# Side-chain swaps in a minibinder against a streptococcal minor capsid protein

The target is the minor capsid protein from Streptococcus.

Target sequence: MIDKRMLVDTAIIKKRIGIDEWGKETFGGDLYIDPCRFDESTSHVQSQKSGKSKNRTDQFAGVLYIDTDYCNFEIDRSYIDGKLIVDNQEYIIVKIIPNRHPISKRILTYEIEVI

Starting binder sequence: SLVEEVIDEYEKHRDAEKIAKILKDYGGKEEAMDAAVEIYFIAEERIKDPRSLFRTFVKVNHLLQ

Predicted structure:
């Protein structure tokens, strides 16, 4: 169990559930994650200074850390290509890493990589 | 100092078990946990690899509990 003083963020994760009749992606299955920790990449922050450049660099934007002792959610591969919302910024989920206890095999944390 | 001893151990080996032992030797469980959190935020300002630092201190938190 991570000390809550190290988990200073809140986040929303949404699953991509379909495409509407106008071809726009739709999202749902909202997970409200409080508390958590989001570490933003330094290179991503610097690329945002260029103005009209979108957040479409191929570089890793950040990692969300989730402690399963504070959250009842199971986060599986169906959340890949979903949306992460943190600090009023939107990101695309590209990788989900469960970290397991070596003996019990219980998932202790999730690391969610976004672009 | 305690801060520098822990940061030095992190930078040399990233050994959460040794860090937890250093912290336990300075006080009881609650004092060790408070010190771990404080030292983490100090190290976060200095260390260039924040992902590895956070992961190491998550393990330290588990070992202190």

All structures and binding outcomes described here are predictions from a computational model, and none has been measured in an experiment.

Step 1. Y40R, in helix 3 of the binder, decreases predicted affinity relative to the starting design. The tyrosine rests against target M6 and hydrogen-bonds to target R37, whereas the arginine variant cannot be placed on the target with confidence. Exchanging an aromatic ring for a positive charge beside R37 plausibly costs packing and adds repulsion. The starting design remains the incumbent, the design against which the next swap is made and judged.

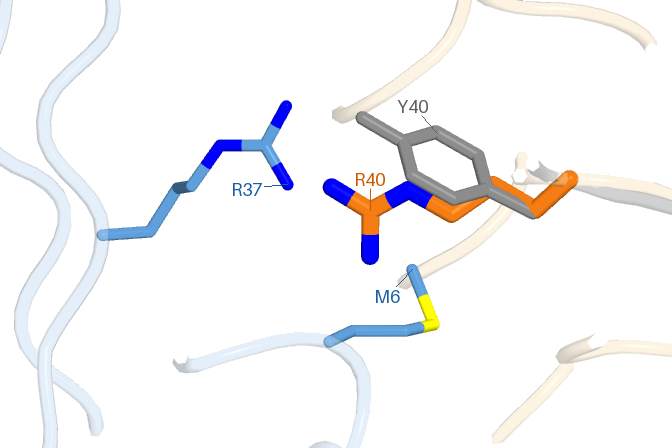
Y40R laid onto the earlier design's pose, with the old side chain in gray, the new one in orange, and target M6 and R37 in blue. Throughout, dashed lines are the polar contacts of just the one model drawn; a bond that most other predictions lack is treated as absent in the text.

Step 2. R51H, in helix 4, leaves predicted affinity about the same. The arginine lies against target V63 and forms salt bridges with target E111 and E113, while histidine keeps only the V63 contact. The charge pairing at this position therefore seems less important than it looks in the model. The swap is not kept.

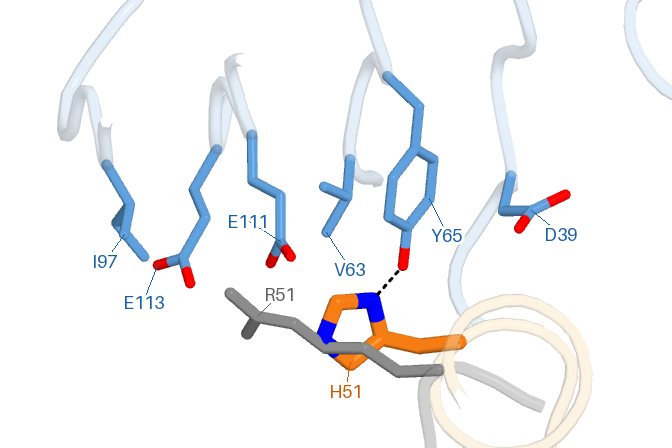
R51H among target D39, V63, Y65, I97, E111 and E113.

Step 3. With D34Y, in helix 3, predicted binding is essentially unchanged. The aspartate's salt bridge to target R5 disappears, and the tyrosine finds no lasting partner. Binder V37 also loses its packing against target R5 and M6, and binder R51 its bridge to target E113. These losses may be offset by binder E38, which now pairs with R5, and binder N61, which hydrogen-bonds to the backbone of target M1. The incumbent retains D34.

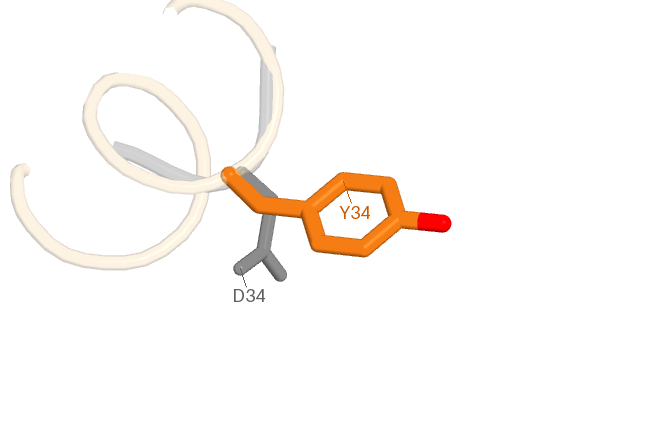
D34Y, with the old binder laid onto the new pose and no target residue near enough to be drawn.

Step 4. R51M makes no appreciable difference to predicted affinity. Methionine cannot form the arginine's salt bridges to target E111 and E113, but it stays on target V63 and also reaches target D39, S41 and F60. Broader packing by this flexible side chain may compensate for the missing charge. R51 stays in the incumbent.

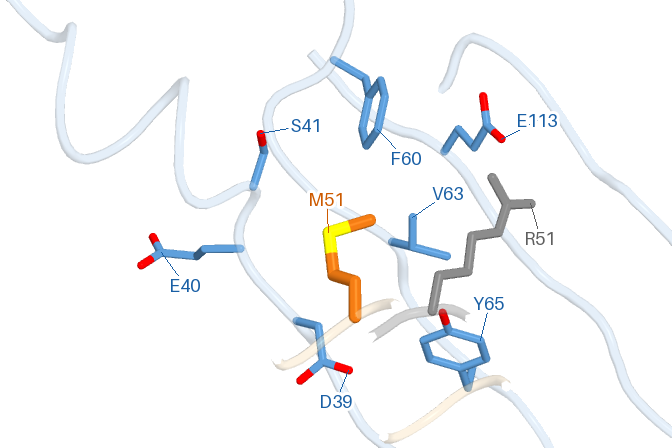
R51M with target D39, E40, S41, F60, V63, Y65 and E113.

Step 5. Predicted affinity increases with F41L, in helix 3. The phenylalanine sits against target R5 and M6, yet the leucine makes no persistent contact with the target. Elsewhere, binder R55 gains packing against target N99. The contacts at position 41 do not account for the improvement, although a smaller hydrophobic residue might let the neighboring side chains settle more comfortably. F41L is carried forward in the new incumbent.

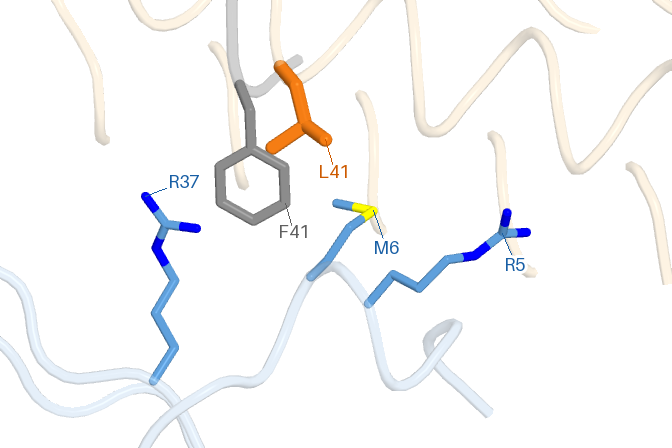
F41L beside target R5, M6 and R37.

Step 6. V58L, in helix 4, makes predicted binding much weaker. In the incumbent, the valine fits against target I2 and T109, and with leucine the model finds no reliable binding arrangement. Leucine is also hydrophobic, but it is longer and branches farther from the backbone, which suggests that shape limits what this site accepts. The swap is discarded.

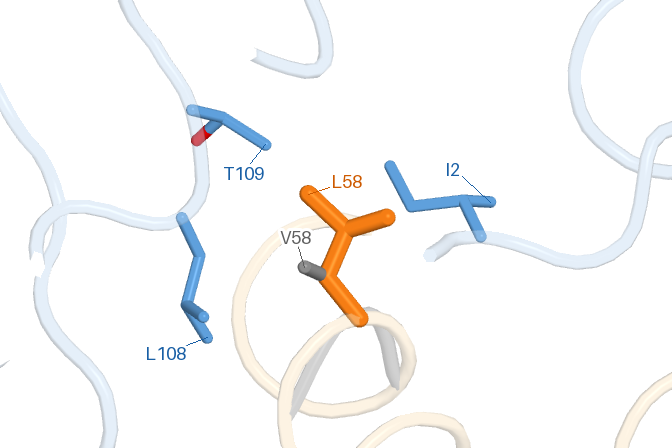
V58L superimposed on the earlier pose, near target I2, L108 and T109.

Step 7. Predicted affinity decreases with L63Y, near the end of helix 4. The leucine makes a nonpolar contact with target P102. Tyrosine may be too bulky or too polar for that spot, but the variant's placement is too uncertain to show what its ring does. The incumbent keeps L63.

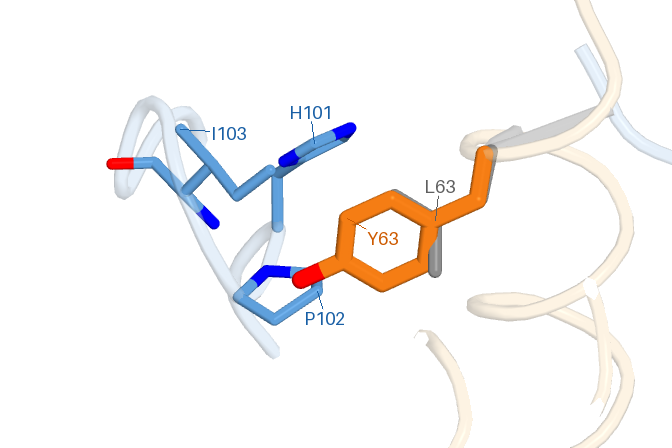
L63Y laid onto the earlier pose, alongside target H101, P102 and I103.

Step 8. H62Q, also in helix 4, yields predicted binding on a par with the incumbent's. The histidine hydrogen-bonds to the backbone of target M1 and leans on target M1 and L108, whereas glutamine only grazes these residues and target T109. Packing of binder R51 on target Y65 and of binder R55 on target N99 is lost as well. The contacts do not explain why this costs so little. H62 is retained.

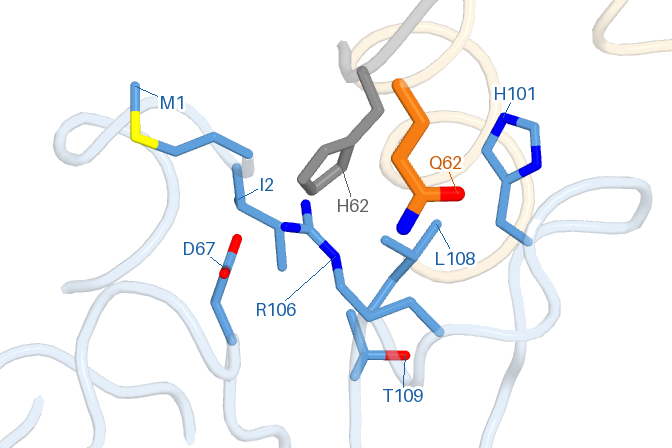
H62Q with nearby target residues including M1, I2, L108 and T109.

Step 9. Predicted binding is weaker with R51L. Leucine preserves the packing against target V63 and Y65 but gives up the interactions with target E111 and E113. Binder R55 meanwhile trades its packing on target N99 for packing and a hydrogen bond with Y65. Lost charge alone is an unlikely cause, since histidine and methionine are tolerated, albeit before F41L is present. The branched leucine may simply adapt less well to this partly polar surface. The incumbent stands.

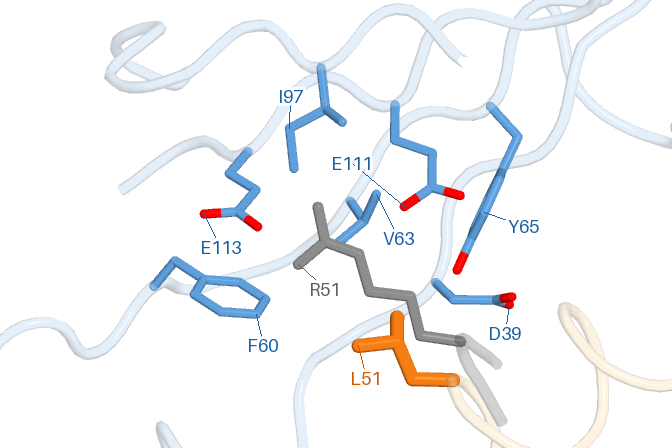
R51L among target D39, F60, V63, Y65, I97, E111 and E113.

Step 10. Q65W, at the binder's C-terminus, decreases predicted affinity. The glutamine hydrogen-bonds to the backbone of target M1, while tryptophan merely brushes target H101, and the binder shifts on the target. Binder V37 loses target M6, and binder R51 loses its packing on target Y65 and its bridge to target E111. New contacts from binder E38, R55 and N61 to target R5, Y65 and M1, respectively, apparently fail to make up the difference. The swap is dropped.

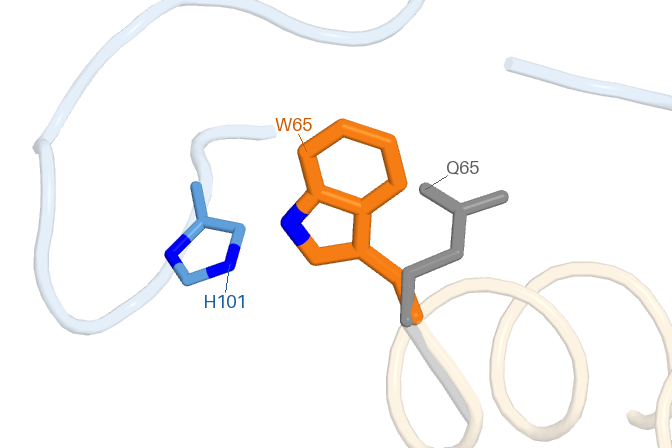
Q65W near target H101, with the old binder laid onto the new pose.

Step 11. With Q65Y, predicted binding is again weaker. No dependable model of the complex emerges to show whether anything replaces the glutamine's hydrogen bond to target M1. Together with step 10, this suggests that the terminus is better served by a slender amide than by a large aromatic ring. Q65 stays.

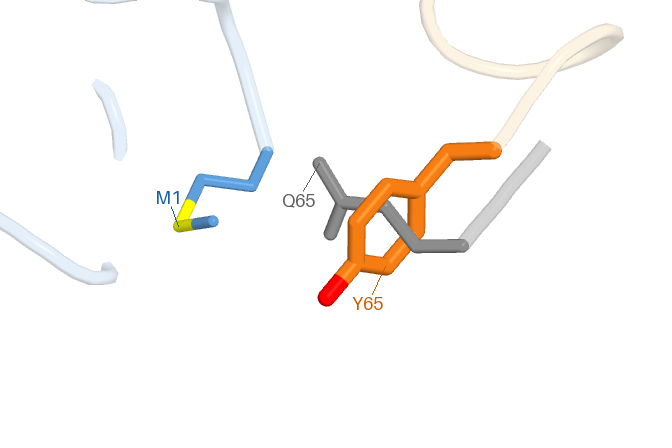
Q65Y next to target M1.

Step 12. L63D decreases predicted affinity. It puts a short, charged side chain where leucine lies against target P102, and the binder's position becomes uncertain. As tyrosine also fares poorly here, a medium-sized aliphatic residue seems the better match for the nonpolar proline ring, though the leucine may also help stabilize the binder's own helix. The incumbent is unchanged.

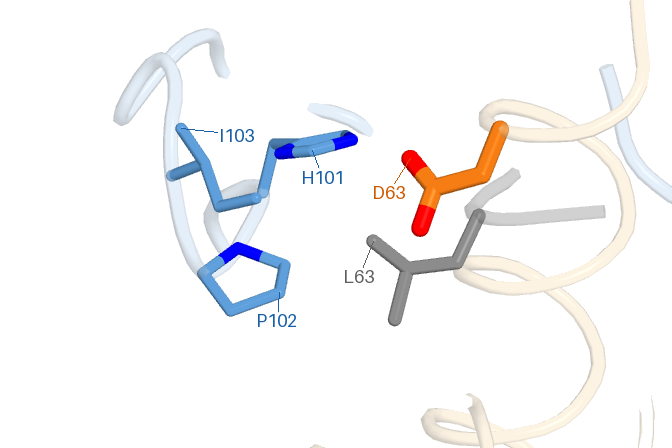
L63D superimposed on the earlier pose, with target H101, P102 and I103.

Step 13. V58I weakens predicted binding. Isoleucine touches target I2 and T109 just as valine does, but binder R51 no longer packs against target Y65, nor binder R55 against target N99. The extra carbon may nudge helix 4 enough to loosen these more distant contacts. The penalty is smaller than for leucine, perhaps because isoleucine shares valine's branching next to the backbone. V58 is kept.

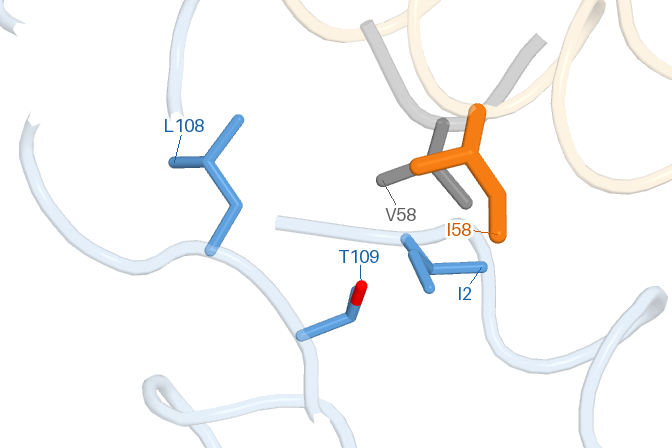
V58I beside target I2, L108 and T109.

Step 14. Predicted affinity decreases with Y40L. The incumbent's tyrosine packs against target M6 and hydrogen-bonds to target R37, and the leucine variant has no trustworthy docked arrangement. Because leucine is uncharged, the repulsion proposed in step 1 cannot be the whole explanation at this position. Both results fit a preference for a flat ring bearing a hydroxyl that can accept a hydrogen bond. Y40 remains.

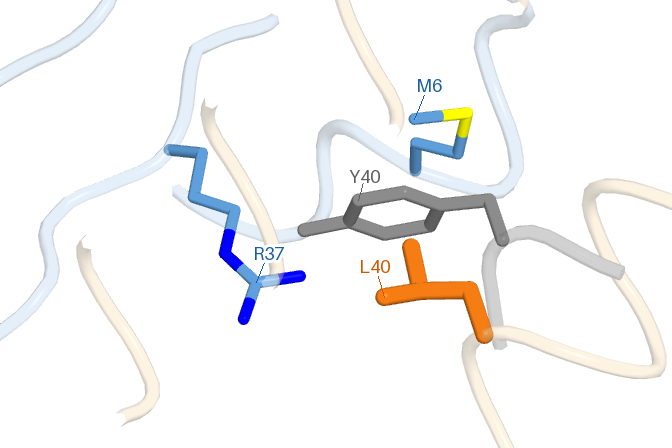
Y40L with target M6 and R37.

Step 15. F54E, in helix 4, sharply decreases predicted affinity. The phenylalanine nestles among target M6, R37 and Y65, and without it the model cannot settle on a bound position. Glutamate could in principle pair with R37, but it removes a broad nonpolar surface and would probably have to shed water to occupy the same site. The swap is rejected.

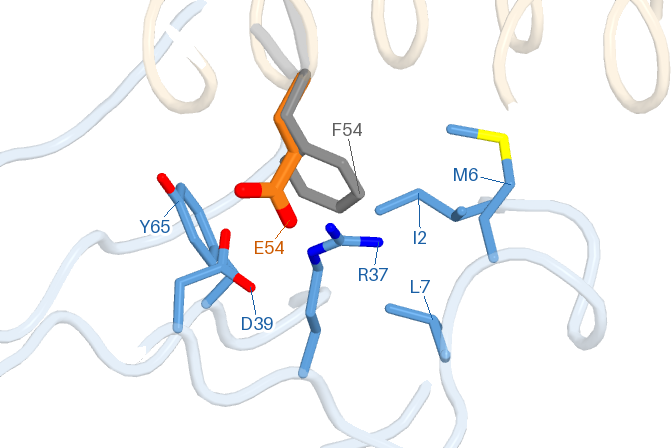
F54E laid onto the earlier pose, among target I2, M6, L7, R37, D39 and Y65.

Step 16. Predicted binding is weaker with R55P. The arginine packs against target N99 and E111, with a hydrogen bond to the former and a salt bridge to the latter. How the proline variant would sit is unclear. Proline cannot make those polar interactions and, lacking a backbone amide hydrogen, is also likely to distort helix 4. This swap does not separate the two effects, and the incumbent keeps R55.

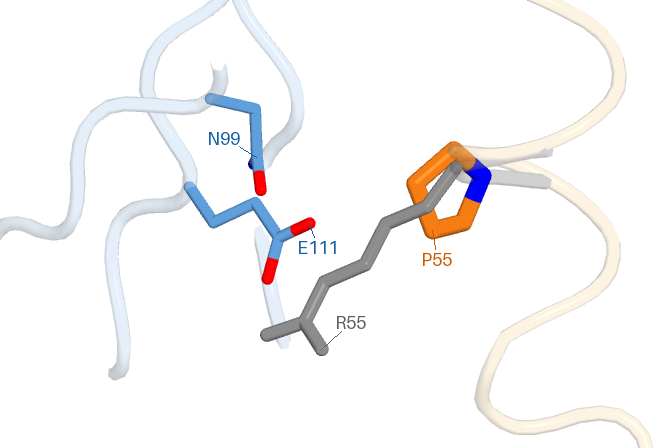
R55P superimposed on the earlier pose, near target N99 and E111.

Step 17. E44T, in helix 3, increases predicted affinity. The glutamate forms a salt bridge with target R37, which the shorter threonine scarcely reaches. Binder F54 gains packing against target I2, while binder R55 and H62 lose their packing on target N99 and M1, respectively. The contacts offer no clear cause, although an exposed salt bridge often contributes little, and releasing this one may let F54 seat better. E44T joins F41L in the incumbent.

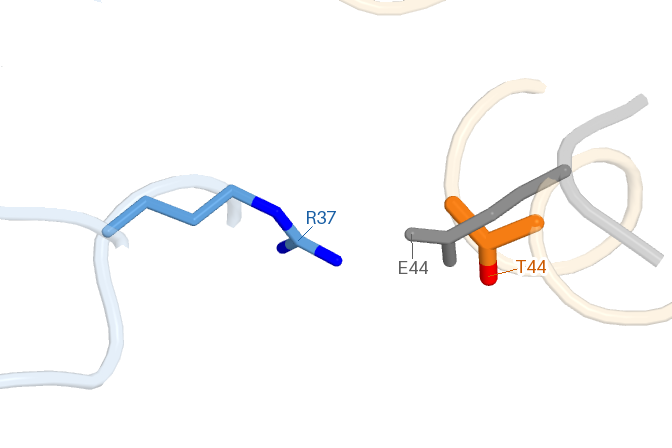
E44T beside target R37.

Step 18. With P50K, in helix 4, predicted binding is much stronger. The proline only skims target D39 and Y65, whereas the longer lysine packs against D39. A positive charge should suit this acidic residue, although no salt bridge is modelled, and removing proline may also relax the local backbone. The swap is kept.

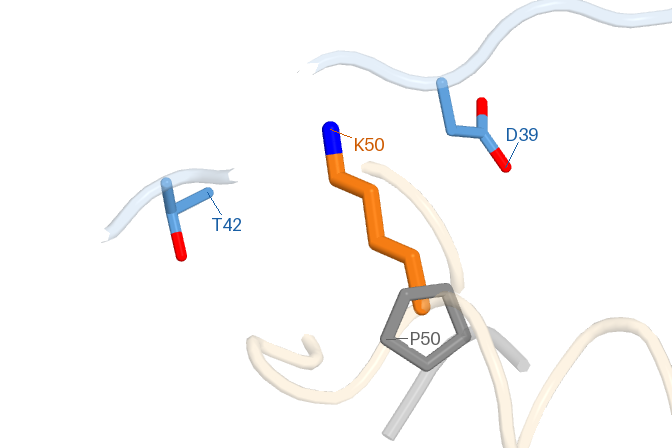
P50K with target D39 and T42.

The best design of the series is F41L/E44T/P50K. Its predicted binding is much stronger than that of the starting design, and its interface is modelled with confidence.

Final binder sequence: SLVEEVIDEYEKHRDAEKIAKILKDYGGKEEAMDAAVEIYLIATERIKDKRSLFRTFVKVNHLLQ

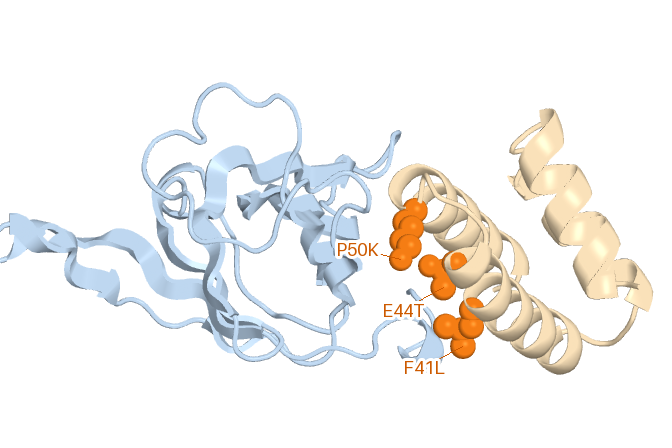
The whole final complex, with the target in pale blue, the binder in pale orange, and binder L41, T44 and K50 as orange spheres.

The predictions favor a binder that covers the target's nonpolar N-terminal residues with closely fitted side chains from helices 3 and 4. Binder F54 lies against target I2, M6, L7, R37 and Y65, and binder V58 against target I2. The largest predicted losses come at these positions, which point to a large hydrophobic ring at 54 and a small branched residue at 58. Tyrosine is preferred at binder position 40, where it combines packing with a hydrogen bond to target R37. Binder V37 adds contact with target D3, R5 and M6, but is not varied here.

Around this core, the predictions favor leucine over phenylalanine at binder position 41, threonine over glutamate at 44, and especially lysine over proline at 50, facing target D39. They also support keeping binder R55 opposite target E111, leucine at 63, and glutamine at 65 for its hydrogen bond to the backbone of target M1. Binder D34, R51 and H62 make polar contacts in the final model, yet each accepts at least one replacement with little predicted change, so a modelled salt bridge or hydrogen bond does not by itself make a residue essential.

The predicted liabilities in the binder are added bulk at 58, a negative charge at 54, arginine or leucine at 40, leucine at 51, proline at 55, tyrosine or aspartate at 63, and a large aromatic residue at 65.